# Tuning an antibody against a DUF1330 protein

The target is a small DUF1330 domain-containing protein from Pseudomonadota, and the binder is an antibody Fv made of VH and VL chains.

Target sequence: MPVLNFSYATIKDSAAFQDYVRKAAELMQNHNIETVVRGTYRTTLRGNEKIRHVTAVFRYPDLENALRFYNSSAYRDLIPLRDAACEMEIQFYDE

Starting design: VH: QVQLVQSGAEVKKPGSSVKVSCKASGGSISYSIVSWVRQAPGQGLEYLGYIIPQWDLTNYNEKFKGRVTITADKSTSTAYMELSSLRSEDTAVYYCARVPLLLFPKVTNENVWGQGTMVTVSS VL: DVVMTQSPLSLPVTLGQPASISCRSSQSLVDPDGDTHLNWFQQRPGQSPRRLIYKVSNRDSGVPDRFSGSGSGTDFTLKISRVEAEDVGVYYCMQDLDFRWTFGQGTKLEIK

Backbone model:
Amino acid sequence: MPVLNFSYATIKDSAAFQDYVRKAAELMQNHNIETVVRGTYRTTLRGNEKIRHVTAVFRYPDLENALRFYNSSAYRDLIPLRDAACEMEIQFYDE
Amino acid sequence: QVQLVQSGAEVKKPGSSVKVSCKASGGSISYSIVSWVRQAPGQGLEYLGYIIPQWDLTNYNEKFKGRVTITADKSTSTAYMELSSLRSEDTAVYYCARVPLLLFPKVTNENVWGQGTMVTVSS
Amino acid sequence: DVVMTQSPLSLPVTLGQPASISCRSSQSLVDPDGDTHLNWFQQRPGQSPRRLIYKVSNRDSGVPDRFSGSGSGTDFTLKISRVEAEDVGVYYCMQDLDFRWTFGQGTKLEIK
């Protein structure tokens, strides 16, 4: 059953974040991960305002596939870059 | 230094069920893969299935699908394996094993096993 | 449905001599990122299994350097350069490519 990954990031270092996104996208191609949409924060209708905030939605074939990706050595090597570049929330939903 | 302590030995009749517990001390099992393996006397290791307690994600060896149920209680850091419709062939030592999900840098790649639980099925 | 096949199943060795155990998988253990998910376990008499080697050739913490792993694709080897008395037990190869485990039949190492 496919799962949707909703990722939200508050950017700390724009250049590092672009580097992270590029490297993560290369890994995702090897793992049957579809990029559904990306967005840059515009405004809040109800709730808290955000600053330098982006979102992305990815589709994984199933939850095991998603966990294999994030637990892979290749992704784990990117975690220091990710954490230097942004504060990220990563959530999974059933589709 | 996570340790896994399993429940004590059990003697069961054919057709009944057994539920073996596996309690982690020195750490949580929430972000771990907890796997169950058995070993019949004088035989090799046989995989039963796993649970990832954080997401209640289970996977079972097809040979045991329908008879095995793996669960976890995150609040007590305890995993459980229940095998139903027991037969004499199910006589074995049952092990739990834990591998942390390595989603963060500097997490140690420790593969820790419980002491094993002998389950004897006899009429 | 990955099948792991070990040879030999019984391995009597003279103390101080080398030992070699082969393992073959029915399909490739290489993940999309190029990592190979082949492990070696040791089970001493009366004890729980212990992982010796992960990802073909990486020794776990506390594993003596006389243990080494090699191989690629579907063919793998565990070597013990000089067998010691404490090495008696059963050795298993195991694959964990997709979190699910498959063990080989085991190789019983004995001092002759």
């Amino acid at each position: 059953m496919p799962v949707l990954n909703f990722s939200y990031a508050t950017i700390k270092d724009s250049a590092a974040f672009q580097d992270y996104v590029r490297k993560a996208a290369e890994l995702m191609q090897n793992h049957n991960i579809e990029t559904v949409v990306r967005g840059t924060y515009r405004t809040t209708l109800r709730g808290n305002e955000k600053i330098r905030h982006v979102t992305a939605v990815f589709r994984y074939p199933d939850l095991e596939n998603a966990l294999r990706f994030y637990n892979s050595s290749a992704y784990r090597d990117l975690i220091p870059l990710r954490d230097a570049a942004c504060e990220m929330e990563i959530q999974f939903y059933d589709e | 230094q996570v340790q896994l302590v399993q429940s004590g030995a059990e003697v069961k009749k054919p057709g009944s069920s057994v539920k073996v517990s596996c309690k982690a001390s020195g750490g949580s099992i929430s972000y771990s893969i907890v796997s169950w393996v058995r070993q019949a006397p004088g035989q090799g290791l046989e995989y039963l299935g796993y649970i990832i307690p954080q997401w209640d994600l289970t996977n079972y060896n097809e040979k045991f699908k329908g008879r095995v149920t793996i669960t976890a209680d995150k609040s007590t850091s305890t995993a459980y394996m229940e095998l139903s419709s027991l037969r004499s062939e199910d006589t074995a030592v049952y092990y739990c094993a834990r591998v942390p999900l390595l989603l963060f840098p500097k997490v140690t790649n420790e593969n820790v096993w419980g002491q094993g639980t002998m389950v004897t099925v006899s009429s | 449905d990955v099948v792991m096949t070990q040879s030999p199943l019984s391995l009597p060795v003279t103390l101080g001599q080398p030992a070699s155990i082969s393992c073959r998988s029915s399909q490739s253990l290489v993940d999309p990122d190029g990592d190979t998910h082949l492990n070696w376990f040791q089970q001493r008499p009366g004890q729980s299994p212990r992982r010796l080697i992960y990802k073909v050739s990486n020794r776990d913490s506390g594993v003596p350097d006389r243990f080494s792993g090699s191989g690629s694709g579907t063919d793998f080897t565990l070597k013990i350069s000089r067998v010691e008395a404490e090495d008696v037990g059963v050795y298993y190869c195991m694959q964990d490519l997709d979190f699910r485990w498959t063990f080989g039949q085991g190789t019983k190492l004995e001092i002759k």

The site is mostly helical, running from target L63 to D83, with L27, H31 and I33 alongside. It mixes hydrophobic, polar and charged side chains. Numbering is sequential along each chain rather than following an antibody scheme.

All structures and outcomes here are computed rather than measured, so read every effect on binding as a prediction. Each variant is built on, and compared with, the best design so far, called the baseline.

## 1. VH L102W + VL D33S + VL D35E

Problem: What happens when CDR-H3 takes a tryptophan and two CDR-L1 aspartates are replaced?

Solution: VH L102W + VL D33S + VL D35E is predicted to be deleterious. In the baseline, VH L102 lies against target R76 and hydrogen-bonds through its backbone to target N71 and R76. VL D33 and D35 hydrogen-bond to target H31 and S73, respectively. The variant cannot be placed reliably, and no single change can be blamed.

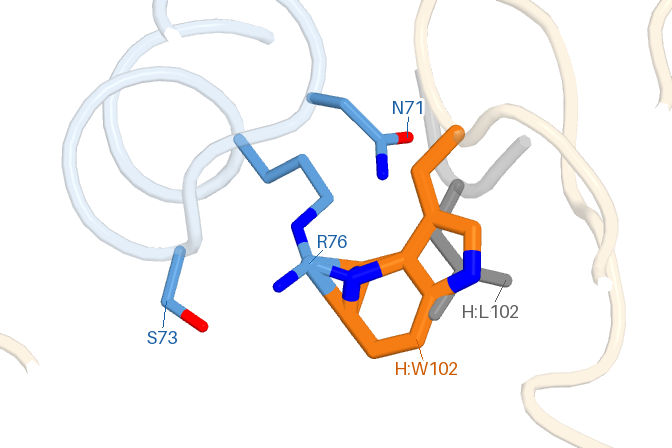
VH L102W near target N71, S73 and R76, with the old side chain gray, the new one orange and target residues blue. These views use one predicted model apiece and draw its polar contacts as dashes; the text counts only contacts that most of the models share.

## 2. VH Y50N

Problem: How does asparagine compare with tyrosine near target E64?

Solution: VH Y50N brings a predicted gain and becomes the baseline. The tyrosine's hydrogen bond to target E64 disappears, and asparagine finds no lasting partner. Elsewhere, the backbones of VH P105 and V107 gain hydrogen bonds to target R76, while VH L57 leaves target L63. The smaller residue may let the antibody settle differently, an indirect explanation at best.

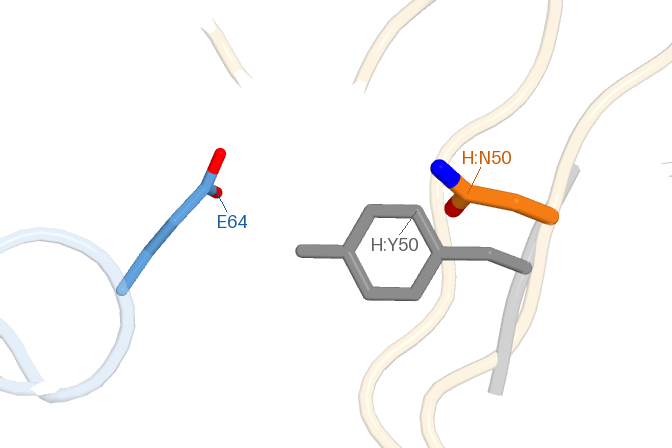
VH Y50N beside target E64.

## 3. VH N59Y + VL K55H + VL F99E

Problem: What follows from changing CDR-H2, CDR-L2 and CDR-L3 together?

Solution: With VH N59Y + VL K55H + VL F99E, predicted affinity decreases sharply. VH N59 only grazes target E64 and VL K55 hydrogen-bonds to target S73, while VL F99 rests against target E64, L67 and R68. Replacing that ring with an acid beside another acid is plausibly costly, but the changes are not separated and the modeled complex is uncertain.

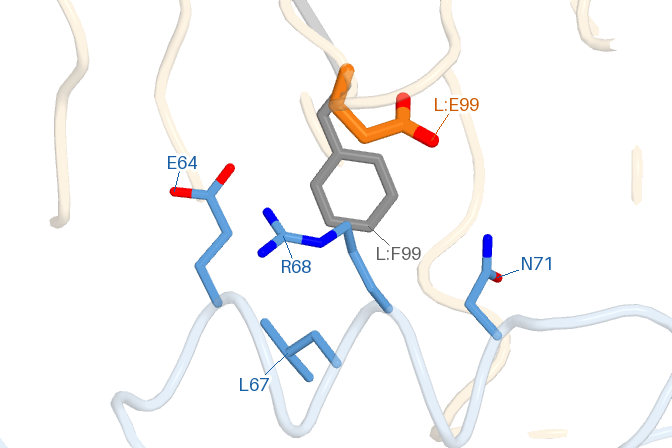
VL F99E, overlaid on the earlier design's pose, with target E64, L67, R68 and N71.

## 4. VL D33Y

Problem: What does an aromatic ring do in place of a CDR-L1 aspartate?

Solution: VL D33Y is predicted to be neutral and is not kept. Aspartate hydrogen-bonds to target H31 and touches target A74, whereas tyrosine spreads across target L27, H31, R68, F69 and S72. VL D35 gains a bond to the backbone of target S73, but VH P105 loses its bond to target R76. These and other shifts appear to cancel.

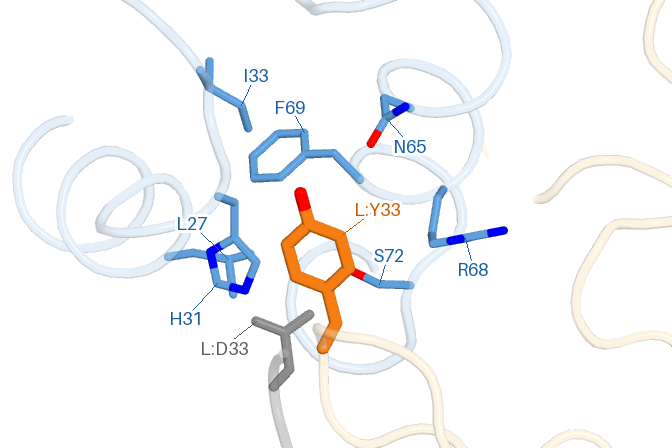
VL D33Y among target L27, H31, R68, F69 and S72.

## 5. VL R100K

Problem: Are arginine and lysine interchangeable in CDR-L3?

Solution: VL R100K leaves predicted affinity about the same, so arginine stays. It forms a salt bridge with target E64 but also sits near the positive target R68. Lysine makes no persistent contact, so it may shed an attraction and a repulsion together.

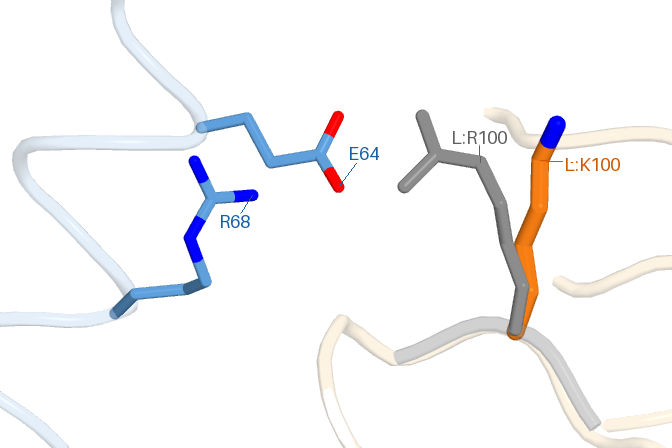
VL R100K with target E64 and R68.

## 6. VH L57V

Problem: How does a shorter hydrophobic side chain fare in CDR-H2?

Solution: VH L57V causes a large predicted loss. Leucine leans on target E64, and the valine variant has no dependable bound arrangement. Valine is shorter and branches closer to the backbone, so it might miss the target or disturb the loop. The contacts alone do not explain so large an effect.

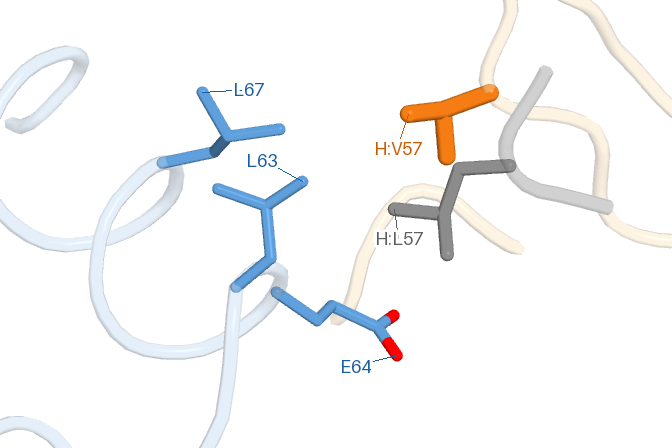
VH L57V near target L63, E64 and L67.

## 7. VH L102K

Problem: What does a positive charge do at this CDR-H3 position?

Solution: VH L102K is expected to be a much weaker binder. Leucine lies along target R76, so lysine would bring like charges together. That could also unsettle the backbone hydrogen bonds to target N71 and R76, although the variant's structure is too uncertain to confirm it.

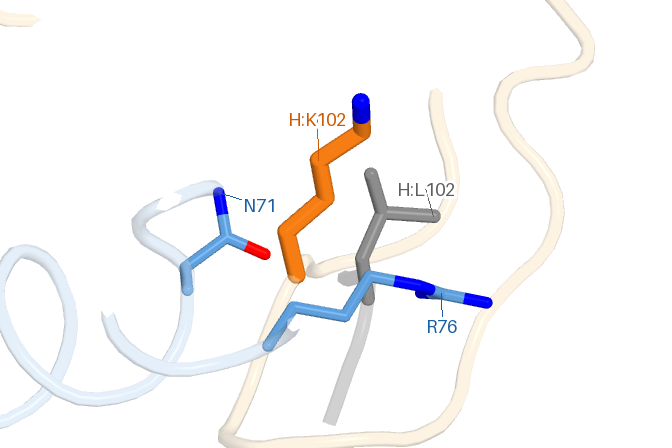
VH L102K, overlaid on the earlier design's pose, with target N71 and R76.

## 8. VL D33E

Problem: Does the length of the acid facing target H31 matter?

Solution: Predicted affinity decreases with VL D33E. Glutamate preserves the hydrogen bond to target H31 and the packing against target H31 and A74, while neighboring VL P32 loses touch with target N30. The extra methylene may nudge the loop, but the contacts offer little else.

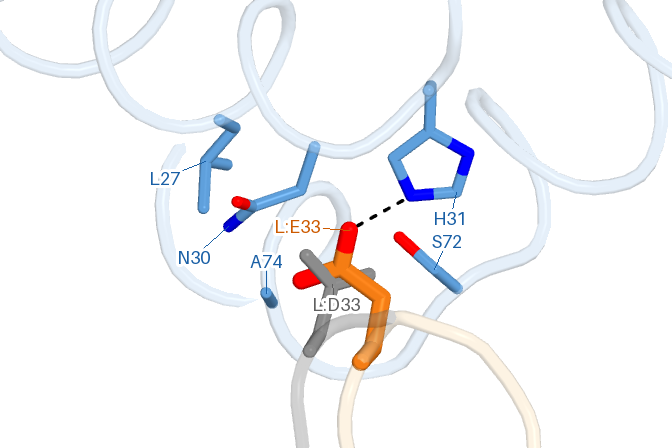
VL D33E near target N30, H31 and A74.

## 9. VH W55F

Problem: Which aromatic size suits the patch at target L63 and L67?

Solution: VH W55F is predicted to be beneficial and joins VH Y50N in the baseline. Tryptophan touches both leucines, while phenylalanine here touches only target L67. The smaller ring may fit more comfortably while staying hydrophobic, though no new contact accounts for the gain.

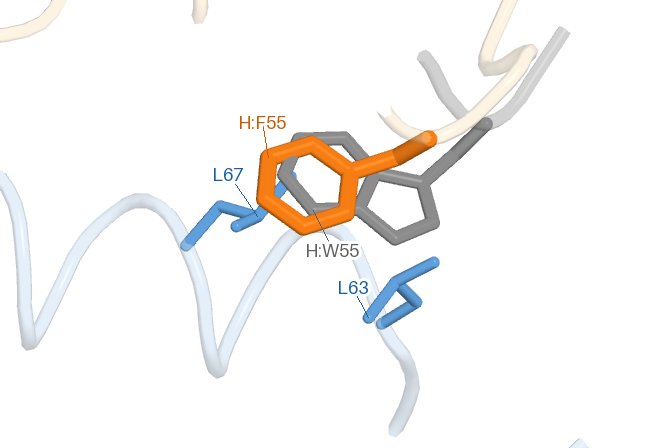
VH W55F beside target L63 and L67.

## 10. VL D33Y

Problem: How does this tyrosine behave with VH F55 in place?

Solution: VL D33Y again makes no appreciable difference to predicted affinity and is set aside. It exchanges the hydrogen bond to target H31 for packing against target H31, R68, F69 and S72. VH L102 and VL D35 gain hydrogen bonds, but VH L101 and VL P32 lose packing, suggesting another even trade.

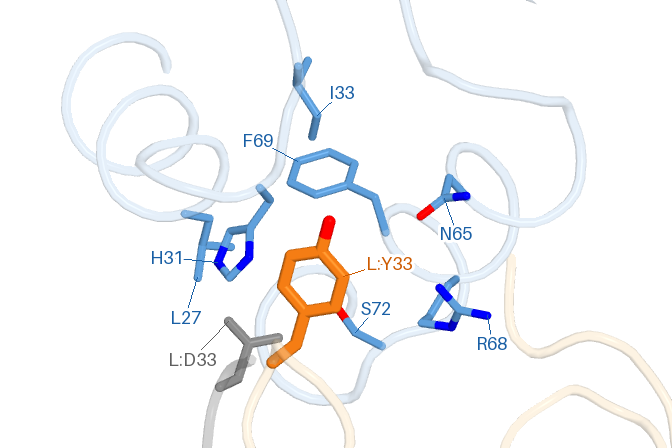
VL D33Y with target H31, R68, F69 and S72.

## 11. VH L102F

Problem: How does phenylalanine compare with leucine against target R76?

Solution: VH L102F gives a predicted loss. Both residues contact target R76 and make a backbone hydrogen bond to target N71, so the contacts do not distinguish them. Given the lysine and tryptophan variants, a reasonable inference is that this position prefers a moderately sized aliphatic side chain.

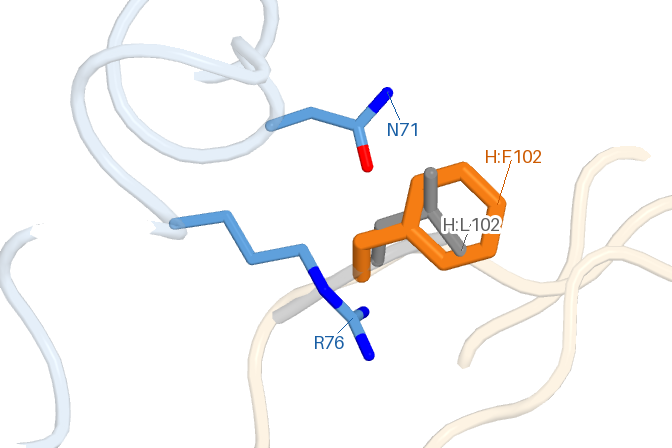
VH L102F beside target N71 and R76.

## 12. VH V107W + VL F99E + VL R100Y

Problem: What happens when CDR-H3 gains bulk and CDR-L3 becomes more negative?

Solution: VH V107W + VL F99E + VL R100Y is predicted to be strongly deleterious. In the baseline, the VH V107 backbone bonds to target R76, VL F99 covers target E64, L67 and R68, and VL R100 pairs with target E64. No trustworthy complex emerges for the variant. Sharing VL F99E with variant 3 makes that change a suspect without isolating it.

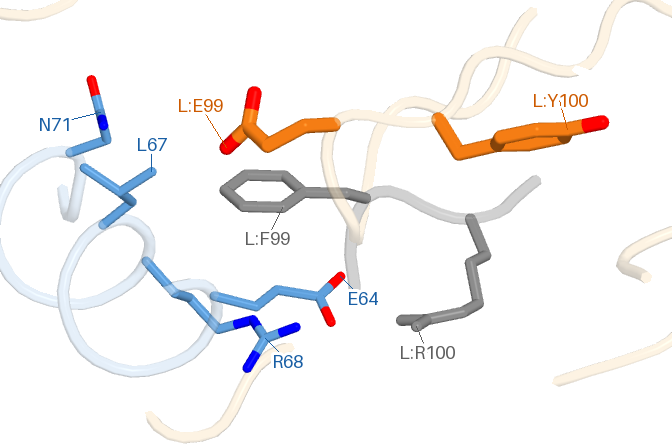
VL F99E + VL R100Y with target E64, L67, R68 and N71.

## 13. VH L101Q

Problem: What does a polar amide do next to target N71?

Solution: Predicted affinity decreases steeply with VH L101Q. Leucine sits against target N71. Glutamine could hydrogen-bond there in principle, but the variant has no well-defined binding mode. The leucine's hydrophobic bulk may help hold CDR-H3 in shape.

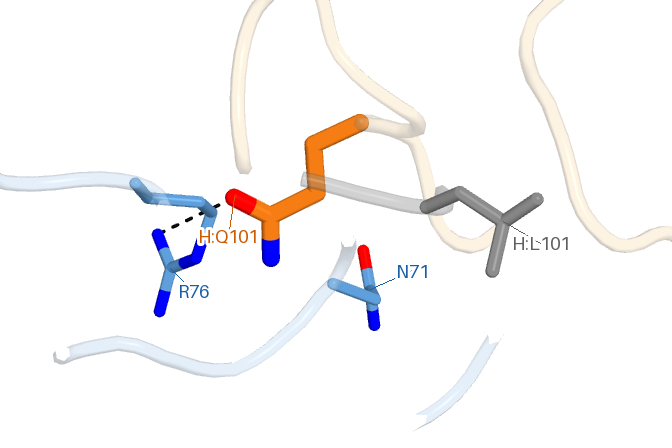
VH L101Q near target N71 and R76.

## 14. VH L101S + VL K55L + VL D98R

Problem: How does a CDR-H3 serine combine with altered charges in VL?

Solution: VH L101S + VL K55L + VL D98R produces a large predicted loss. VL K55 only brushes target S73 in this baseline, but VH L101 contacts target N71 and VL D98 forms a salt bridge with target R68. Serine removes hydrophobic bulk, and arginine would turn attraction into repulsion. Either could contribute, but the variant's placement is unresolved.

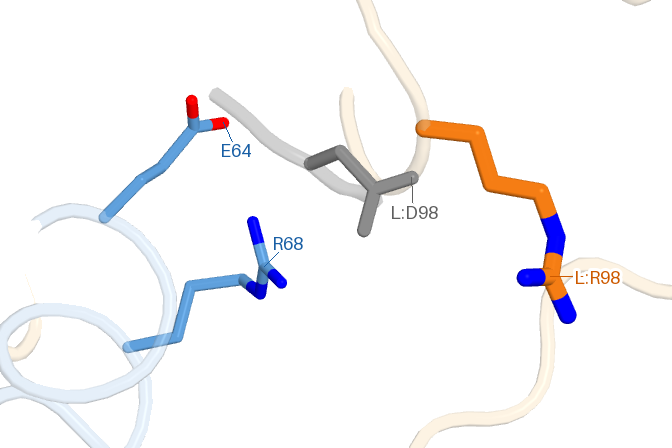
VL D98R, overlaid on the earlier design's pose, with target E64 and R68.

## 15. VH V107D

Problem: What is the effect of an acid near target R76?

Solution: VH V107D is expected to be a weaker binder. The backbone hydrogen bond to target R76 survives, but no salt bridge appears. Aspartate may pay a price for shedding water without finding a partner for its charge.

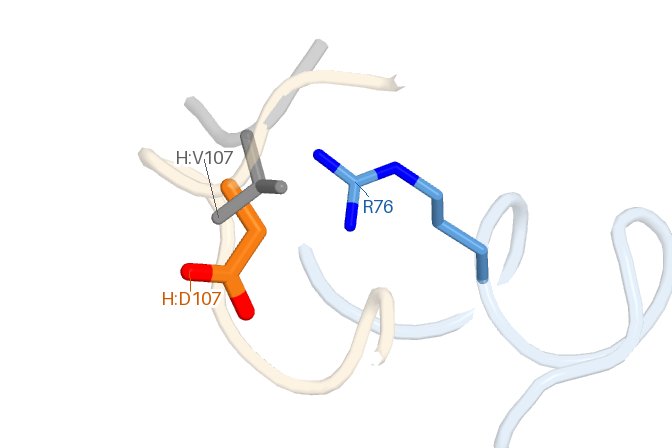
VH V107D beside target R76.

## 16. VL F99Q

Problem: How does an uncharged polar residue compare with the CDR-L3 phenylalanine?

Solution: VL F99Q is predicted to be highly deleterious. The ring that lies over target E64, L67 and R68 is gone, and the antibody can no longer be positioned with confidence. This change stands alone and adds no charge, suggesting that the broad hydrophobic ring itself matters. Both variants containing VL F99E fit that reading.

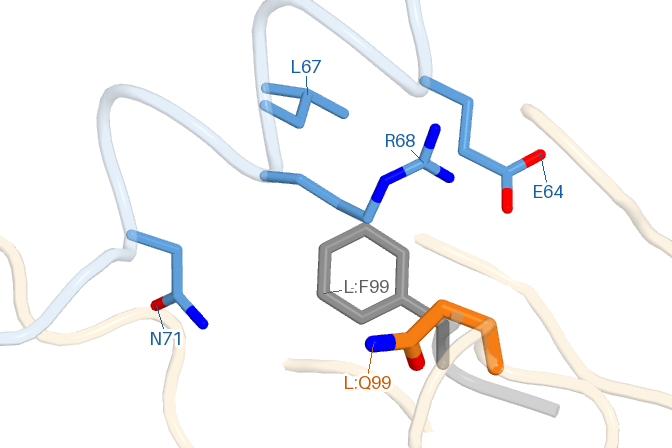
VL F99Q, overlaid on the earlier design's pose, with target E64, L67, R68 and N71.

## 17. VH N50Y + VH F104E + VL D33Y

Problem: What happens when two previously seen tyrosines accompany a CDR-H3 glutamate?

Solution: Predicted affinity increases with VH N50Y + VH F104E + VL D33Y, and all three changes enter the baseline. VH Y50 restores the hydrogen bond to target E64 that asparagine lacks. VL Y33 again trades its predecessor's hydrogen bond for packing against target H31, R68, F69 and S72.

Where VH F104 only skims target R76 and I79, glutamate forms a salt bridge with target R82 and a backbone hydrogen bond to target R76, despite the negative target D83 nearby. That pairing is an appealing explanation, since VL D33Y alone is predicted to be neutral and variant 2 favors VH N50. But VH F104E is never tested alone, so the credit belongs to the combination.

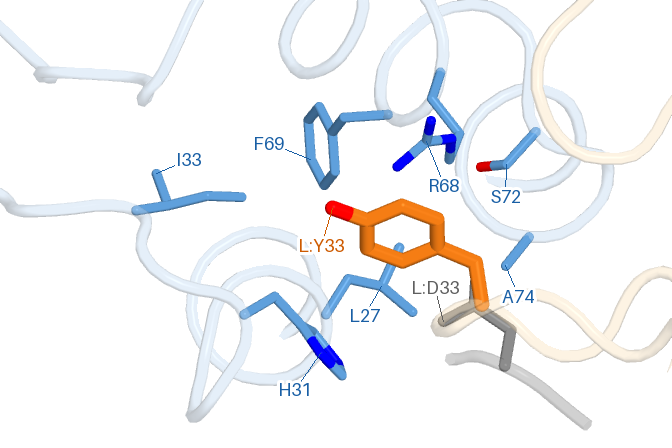
VL D33Y among target H31, R68, F69, S72 and A74.

## 18. VL K55Q

Problem: How does glutamine compare with lysine beside target S73?

Solution: VL K55Q is predicted to be neutral, and the baseline stands. Lysine's hydrogen bond to target S73 gives way to a glancing contact. VL D35 also bonds to that serine in the baseline, which may make the lysine's contribution dispensable.

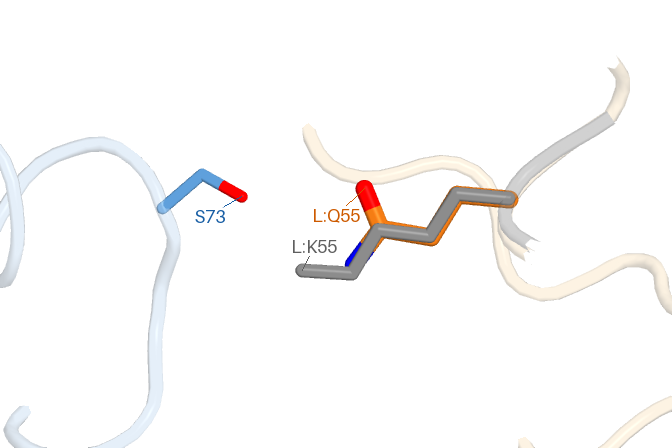
VL K55Q beside target S73.

## The final design

Variant 17 is the best of the series and is expected to be a much stronger binder than the start. With VH position 50 back to tyrosine, its net changes are VH W55F + VH F104E + VL D33Y.

Final sequence: VH: QVQLVQSGAEVKKPGSSVKVSCKASGGSISYSIVSWVRQAPGQGLEYLGYIIPQFDLTNYNEKFKGRVTITADKSTSTAYMELSSLRSEDTAVYYCARVPLLLEPKVTNENVWGQGTMVTVSS VL: DVVMTQSPLSLPVTLGQPASISCRSSQSLVDPYGDTHLNWFQQRPGQSPRRLIYKVSNRDSGVPDRFSGSGSGTDFTLKISRVEAEDVGVYYCMQDLDFRWTFGQGTKLEIK

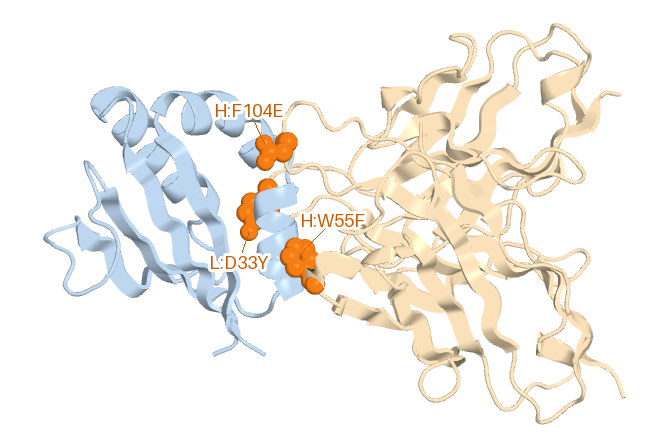
The final complex, with the target pale blue, the binder pale orange and side chains that differ from the start as orange spheres.

## What this target wants

Around target L63, E64, L67 and R68, the predictions favor well-sized hydrophobic residues: phenylalanine at VL 99 and VH 55, and leucine at VH 57. VL D98 and R100 supply complementary charges for target R68 and E64, though lysine serves about equally at VL 100. The choice at VH 50 remains unsettled.

Along target Y70 to R82, CDR-H3 carries the modeled interface. Its backbone hydrogen-bonds to target N71 and R76, while VH L103 and P105 rest against target Y70 and I79. The predictions favor leucines at VH 101 and 102 and valine at VH 107. The best combination also places glutamate at VH 104, facing target R82, and tyrosine at VL 33, against target H31 and F69, with VL D35 bonding to target S73.

The predictions disfavor polar replacements for VL F99 or VH L101, a positive or aromatic residue at VH 102, valine at VH 57, aspartate at VH 107 and glutamate at VL 33. Overall, they favor keeping the hydrophobic packing intact and placing charge where it can reach an opposite partner.